A binder for this site on a DUF3303 domain-containing protein from Alphaproteobacteria faces a mixed chemical problem: a largely helical surface where aromatic and methionine side chains lie beside glutamates and a lysine. Covering nonpolar groups generally pays, while burying unpartnered charges costs energy.

Target sequence: MLYHLKYVLYDDKKLAAQEYYKNMTQEERDGEFPEGVTKIARVHNSASGYGYVIVDAESHEKLHGFMMSWAPMCTFPQVEAMIDDEGLLKVI

Starting nanobody: QVQLQESGGGLVQAGGSLRLSCAASGTSIEHKILGWYRQAPGKEREFVATINPFDLTIYADSVKGRFTISRDNAKNTVYLQMNSLKPEDTAVYYCAVGFMGYGIDESDYKYWGQGTQVTVSS

Here is the predicted structure of the unmutated complex.
Amino acid sequence: MLYHLKYVLYDDKKLAAQEYYKNMTQEERDGEFPEGVTKIARVHNSASGYGYVIVDAESHEKLHGFMMSWAPMCTFPQVEAMIDDEGLLKVI
Amino acid sequence: QVQLQESGGGLVQAGGSLRLSCAASGTSIEHKILGWYRQAPGKEREFVATINPFDLTIYADSVKGRFTISRDNAKNTVYLQMNSLKPEDTAVYYCAVGFMGYGIDESDYKYWGQGTQVTVSS
Repeated sequence: MLYHLKYVLYDDKKLAAQEYYKNMTQEERDGEFPEGVTKIARVHNSASGYGYVIVDAESHEKLHGFMMSWAPMCTFPQVEAMIDDEGLLKVI
Repeated sequence: QVQLQESGGGLVQAGGSLRLSCAASGTSIEHKILGWYRQAPGKEREFVATINPFDLTIYADSVKGRFTISRDNAKNTVYLQMNSLKPEDTAVYYCAVGFMGYGIDESDYKYWGQGTQVTVSS
């Protein structure tokens, strides 16, 4: 199931979260997404400390597990269910 | 070549305390999820506690208020402080390390220790 998420870092956590990501290895970054959640794309507004991610999640519970792993650093004010072009063709 | 070595297990009377340690080598525990699991004889391995890179902690209901997970990134070591121990806490305790996740599911963990025996006598 595809989801479009907005993350917003807390004002006092922005630099810490950016430093954390900077110091990760590529293997650690690839492991950011738990089993049952796959990153499709992510973009960042680095100056303002927010961004967007599209994920494919097996379930609501798996999606929330991912979001909650980041809970000390950010909120997710936008969580939207989405479909791709193939999915769109099936419902129209 | 990642290795996890648990220590600090043993025999303790009910109501007593133990502190387990898990020293990691071949990987840094920084940026990792860290967990403790336990397995009593004839039972499935069960979740005990987890701590993520941002110090989010989660405990099994059976240990809340009695057990505390912590870590020391400089020593590359994760700890489990176990207080008010009960006979039902008797098990082999395993530490586990994974990359990232919520930390409750065993599938979030890539590396496992060999375990340390904790025996709580009445």

Nothing here was measured: the structures and every verdict on binding came from computation. Numbering is sequential along each chain, with no antibody scheme. Mutations are always in the binder, and each candidate was built on and compared with the best design so far, called the reference.

Initially, binder F54 in CDR2 lay against target Y20, W70, P72 and M73. In CDR3, F99 covered target E27, E28 and G31, while M100 met target E32, S69 and W70. Binder K32, D105 and K110 formed salt bridges with target E28, K62 and E27, respectively.

The first candidate, I33L with Y102M, came out ahead in the prediction. Position 33 in CDR1 had no persistent target contact either way. In CDR3, methionine kept the tyrosine's contacts with target G65 and M68 and added S69, perhaps because a flexible chain follows the helix better. Binder L56 gained target P72 and binder Y111 hydrogen-bonded to target E27, although binder H31 retained only target Y20. Both mutations were carried forward.

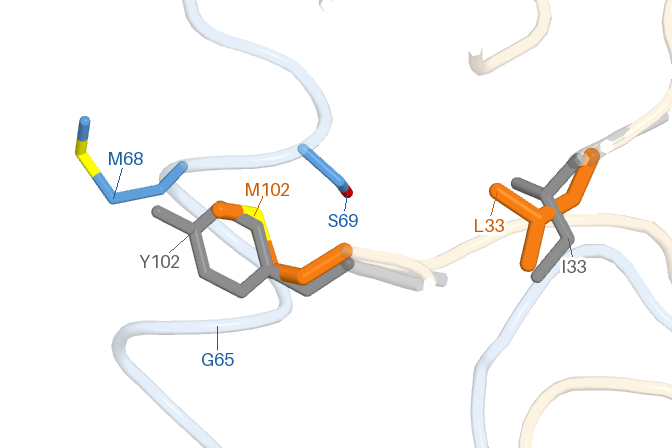
Y102M and I33L with target G65, M68 and S69, showing old side chains in gray, new ones in orange and target residues in blue. Only one of the repeated predictions is pictured each time, with dashes for its possible hydrogen bonds; the description keeps to bonds found in a majority of the models.

H31M, K32Y, L56F and M102L together were predicted to bind far worse. No reliable pose emerged. Removing the lysine that paired with target E28 was one possible cost, but packing against target Y20, M68 and P72 could also have suffered.

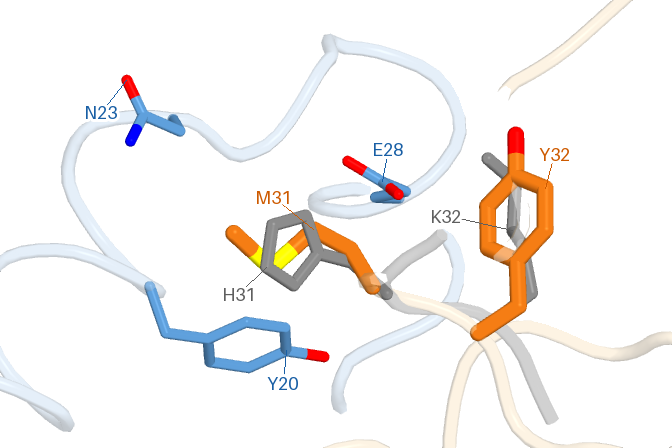
H31M and K32Y with target Y20, N23 and E28.

The combination of F54P, F99Y, G101E and S107Q was strongly disfavored by the calculation. The binder could not be placed with confidence. Proline probably could not replace the phenyl ring on the patch around target W70, and the serine that hydrogen-bonded to target E35 was also gone.

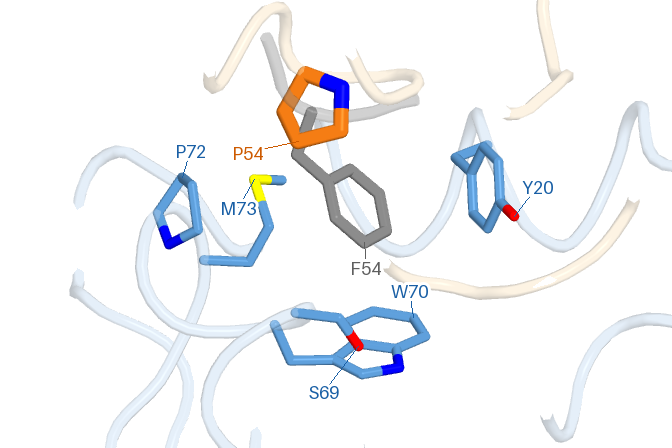
F54P, laid onto the reference pose, with target Y20, W70, P72 and M73.

G101R with Y111K, both in CDR3, came out far behind in the prediction. There was no dependable pose to inspect. Glycine had only grazed target P34 and S69, but arginine may have been too bulky there, and Y111K removed the tyrosine bonded to target E27.

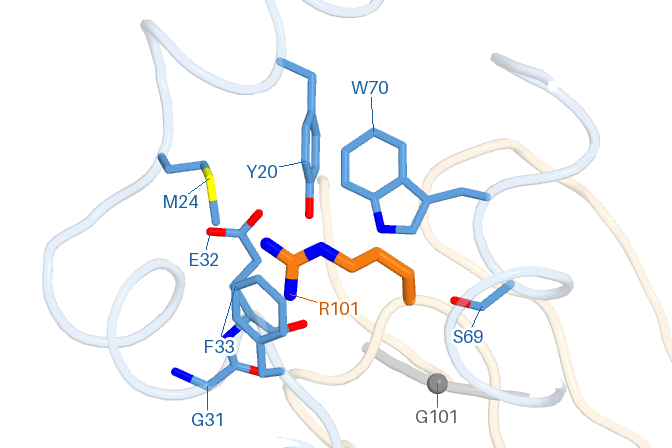
G101R, laid onto the reference pose, with target E32, S69 and W70.

Next came L56Y, F99Y, M102F and D105L, predicted to weaken binding greatly. Y99 made the same contacts as phenylalanine. However, Y56 kept only target P72, F102 kept only target M68, and L105 gave up the salt bridge to target K62. Binder S107 gained a hydrogen bond to that lysine, while binder Y111 lost its bond to target E27. The larger rings thus reached less of the helix.

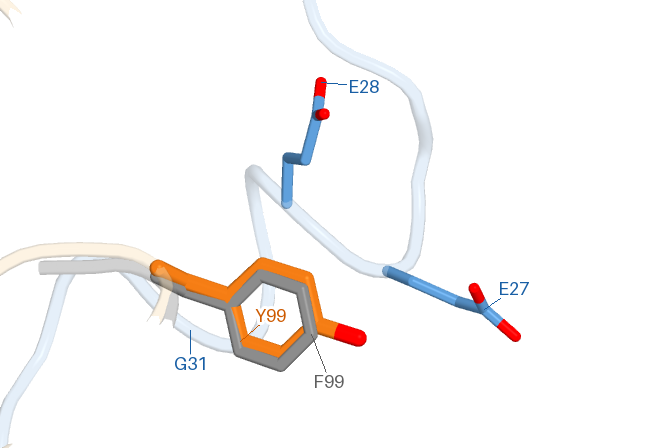
F99Y with target E27, E28 and G31.

The CDR2 pair N52L and P53I was predicted to bind worse. Both new side chains rested on target S69, and I53 preserved the proline's contact with target Y20. Leucine could not make the asparagine's hydrogen bond to the backbone of target S69, a loss the added packing may not have repaid.

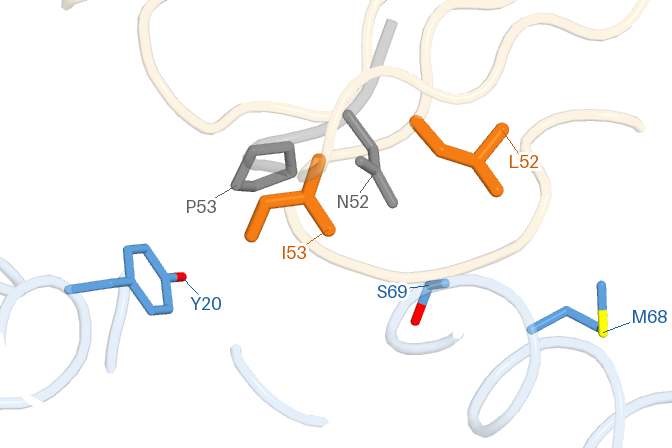
P53I and N52L with target Y20, M68 and S69.

With H31Q, F54I, G101N and S107R, the candidate fell far behind in the prediction. Its placement was uncertain. Isoleucine lacks the flat face that binder F54 offered target Y20 and W70, and replacing glycine may have strained CDR3.

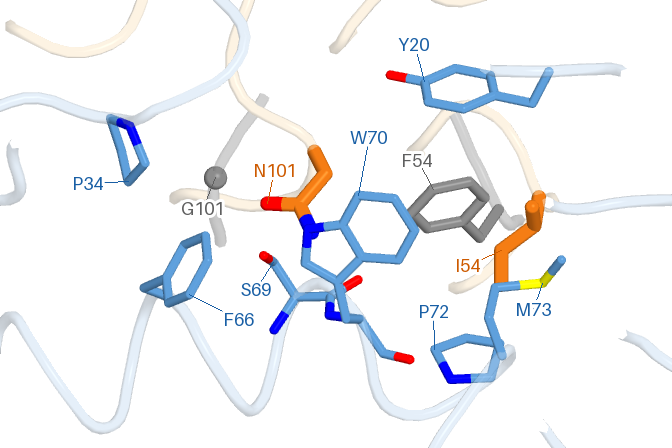
F54I and G101N, laid onto the reference pose, with target Y20, P34, S69 and W70.

F54L, L56D, D105G and S107D were heavily disfavored by the calculation. The binder shifted: L54 touched target K13, A16 and M73, leaving most of the phenylalanine's patch, and D56 paired with target K13. The CDR3 links to target K62 and E35 vanished, as did binder N52's hydrogen bond. The new salt bridge was apparently poor compensation.

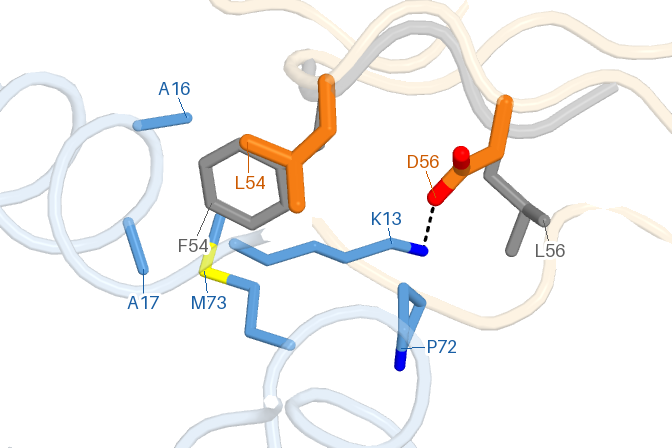
F54L and L56D with target K13, A16 and M73, the old binder laid onto the new pose.

A candidate carrying E30K, H31N, K32T and I58V was predicted to bind better. In CDR1, N31 kept the histidine's contact with target Y20, while T32 surrendered the salt bridge and merely brushed target E28. Neither K30 nor V58 engaged the target steadily, and binder Y111 gained packing against target E27. Removing binder E30 from near target E28 may have eased repulsion, but the contacts do not clearly explain the gain. This became the reference.

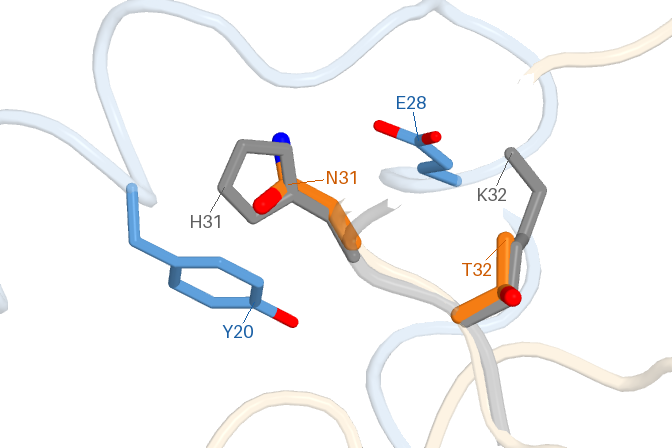
H31N and K32T with target Y20 and E28.

S28D plus F54Y was predicted to weaken binding sharply. No trustworthy pose was found. Tyrosine kept the ring but brought a hydroxyl toward a largely nonpolar patch, while aspartate put negative charge near target E28. Either could have been responsible.

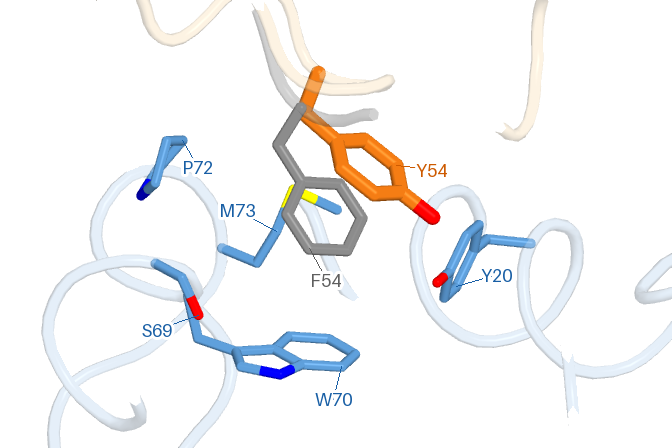
F54Y, laid onto the reference pose, with target Y20, W70, P72 and M73.

P53R and L56V came out well behind in the prediction, leaving the binding geometry unresolved. The proline against target Y20 may also have shaped CDR2, and valine may have been too short to reach target S69 and P72 as leucine had.

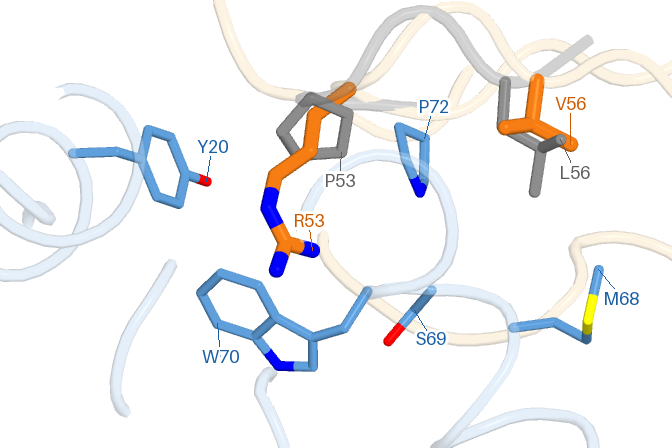
L56V and P53R with target Y20, S69 and P72.

Pairing F54L with Y111V gave a candidate predicted to bind much worse. It had no convincing pose. Two aromatic contacts had been replaced at once, one beside target W70 and one at target E27, where valine offers no side-chain hydrogen bond.

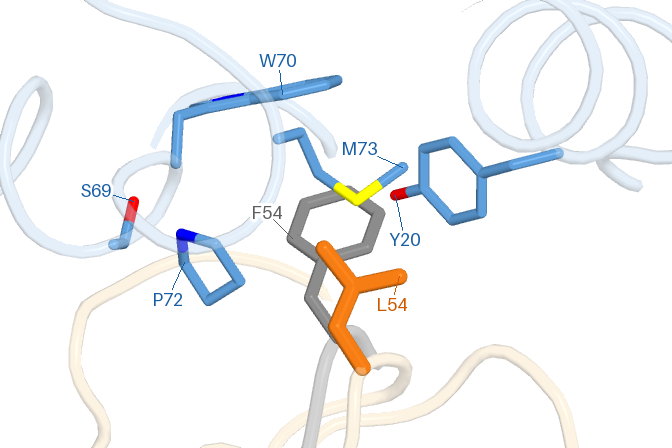
F54L, laid onto the reference pose, with target Y20, W70, P72 and M73.

The set L56Y, F99Y, I104G and S107E was strongly disfavored by the calculation. Y56 traded target S69 for M68, Y99 gained a hydrogen bond to target E27, and position 104 still made no lasting contact. E107 paired with target K62 but sat close to target E35, replacing the serine's hydrogen bond with likely repulsion. Binder K110 also lost its salt bridge, and binder M100 lost target W70. Those costs plausibly outweighed the new polar contacts.

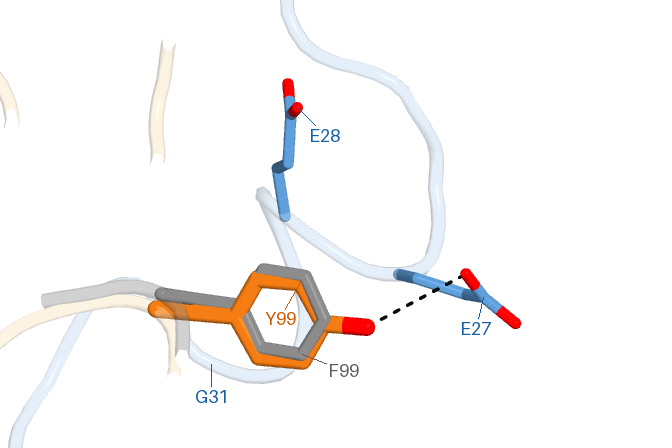
F99Y with target E27, E28 and G31.

L56I with Y111V was predicted to bind far worse. The complex could not be modelled reliably. Isoleucine branches closer to the backbone than leucine and may have fitted target S69 and P72 poorly, while the tyrosine serving target E27 was again missing.

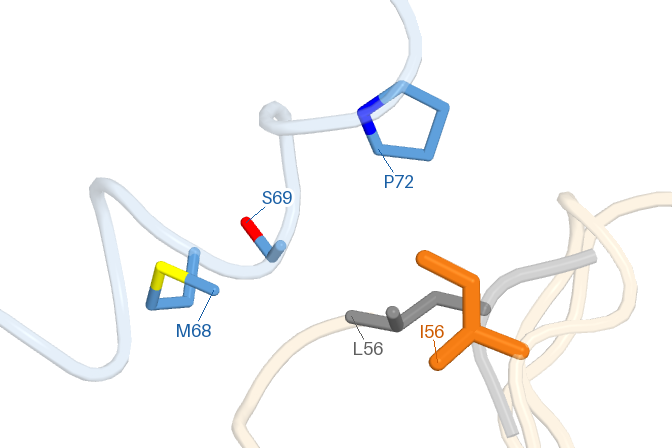
L56I with target M68, S69 and P72.

T32K, N52G, F54P and S107A landed far behind in the prediction, with no credible pose. The original CDR1 lysine was back, but the binder lacked its CDR2 phenyl ring and the side chains that hydrogen-bonded to target S69 and E35.

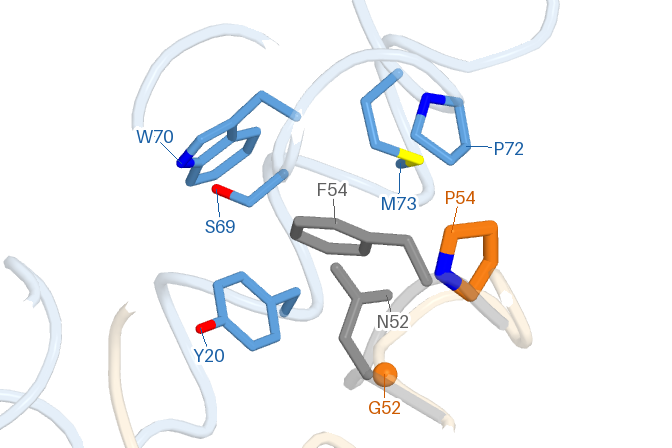
F54P and N52G, laid onto the reference pose, with target Y20, S69 and W70.

In CDR3, M100F, D105Y, K110I and Y111S were predicted to weaken binding. F100 retained the methionine's partners, and the binder backbone at 101 and 102 gained hydrogen bonds to target S69. The likelier cost was losing the salt bridges to target K62 and E27, along with binder Y111's contacts.

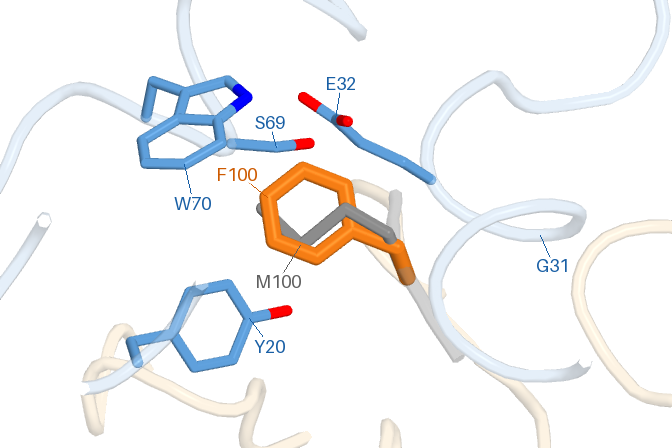
M100F with target E32, S69 and W70.

F99Y, D105G, S107E and D108F were heavily disfavored by the calculation. Without a reliable pose, the causes are conjecture: target K62 lost its aspartate partner, glutamate may have repelled target E35, and a bulky ring replaced an aspartate that had only skimmed target P34 and E35.

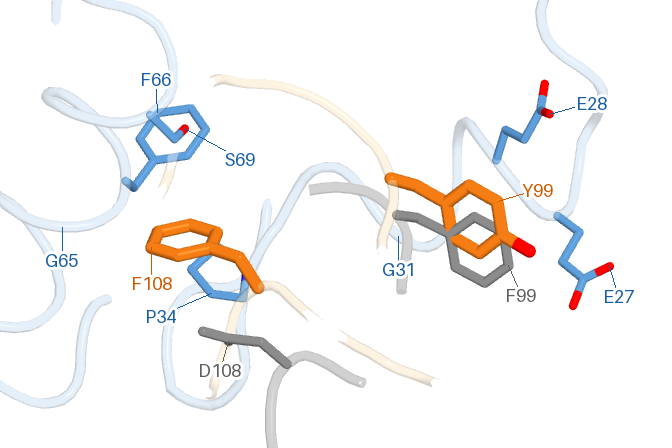
F99Y and D108F with target E27, E28, G31 and P34.

N31Y with M100N was predicted to bind much worse. Y31 kept target Y20 and added packing and a hydrogen bond with target N23. N100, however, held only target E32, losing S69 and W70. The short polar amide was probably a poor substitute for methionine beside the tryptophan.

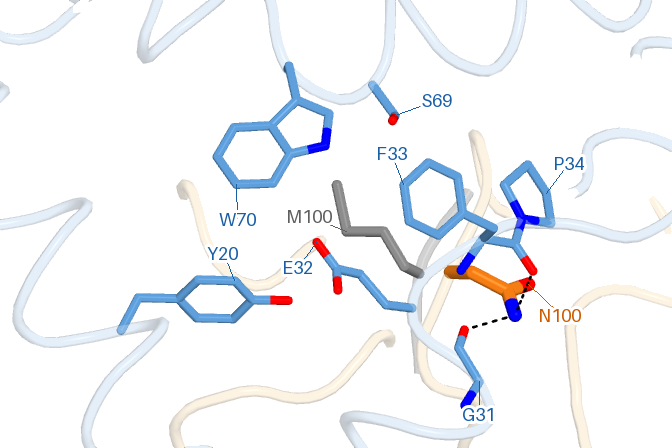
M100N with target E32, S69 and W70.

The best design overall combined E30K, H31N, K32T, I33L, I58V and Y102M. It was predicted to bind far better than the starting nanobody, with moderate confidence in the modelled interface.

Final sequence: QVQLQESGGGLVQAGGSLRLSCAASGTSIKNTLLGWYRQAPGKEREFVATINPFDLTVYADSVKGRFTISRDNAKNTVYLQMNSLKPEDTAVYYCAVGFMGMGIDESDYKYWGQGTQVTVSS

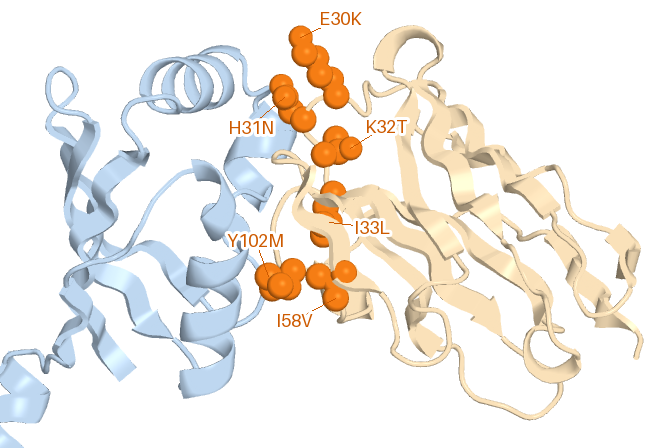
The final complex, with the target in pale blue, the binder in pale orange and side chains that differ from the start as orange spheres.

Because mutations always came in groups, preferences at single positions are inferences. The predictions favored a nonpolar center: binder F54 on target Y20, W70, P72 and M73, flanked by binder P53 and L56, with binder F99 over target E27, E28 and G31. They also favored a large hydrophobic side chain at binder position 100, reaching target W70, and a flexible methionine at 102 along target G65, M68 and S69.

Around that center, they favored matched polar partners: binder N52 for the backbone of target S69, D105 for target K62, S107 for target E35, and K110 and Y111 for target E27. CDR1 tolerated some change, including loss of its salt bridge. Every candidate that replaced binder F54, L56 or Y111, added a hydroxyl to F99, or gave G101 a side chain was disfavored, as were those that gained new contacts while sacrificing the CDR3 salt bridges.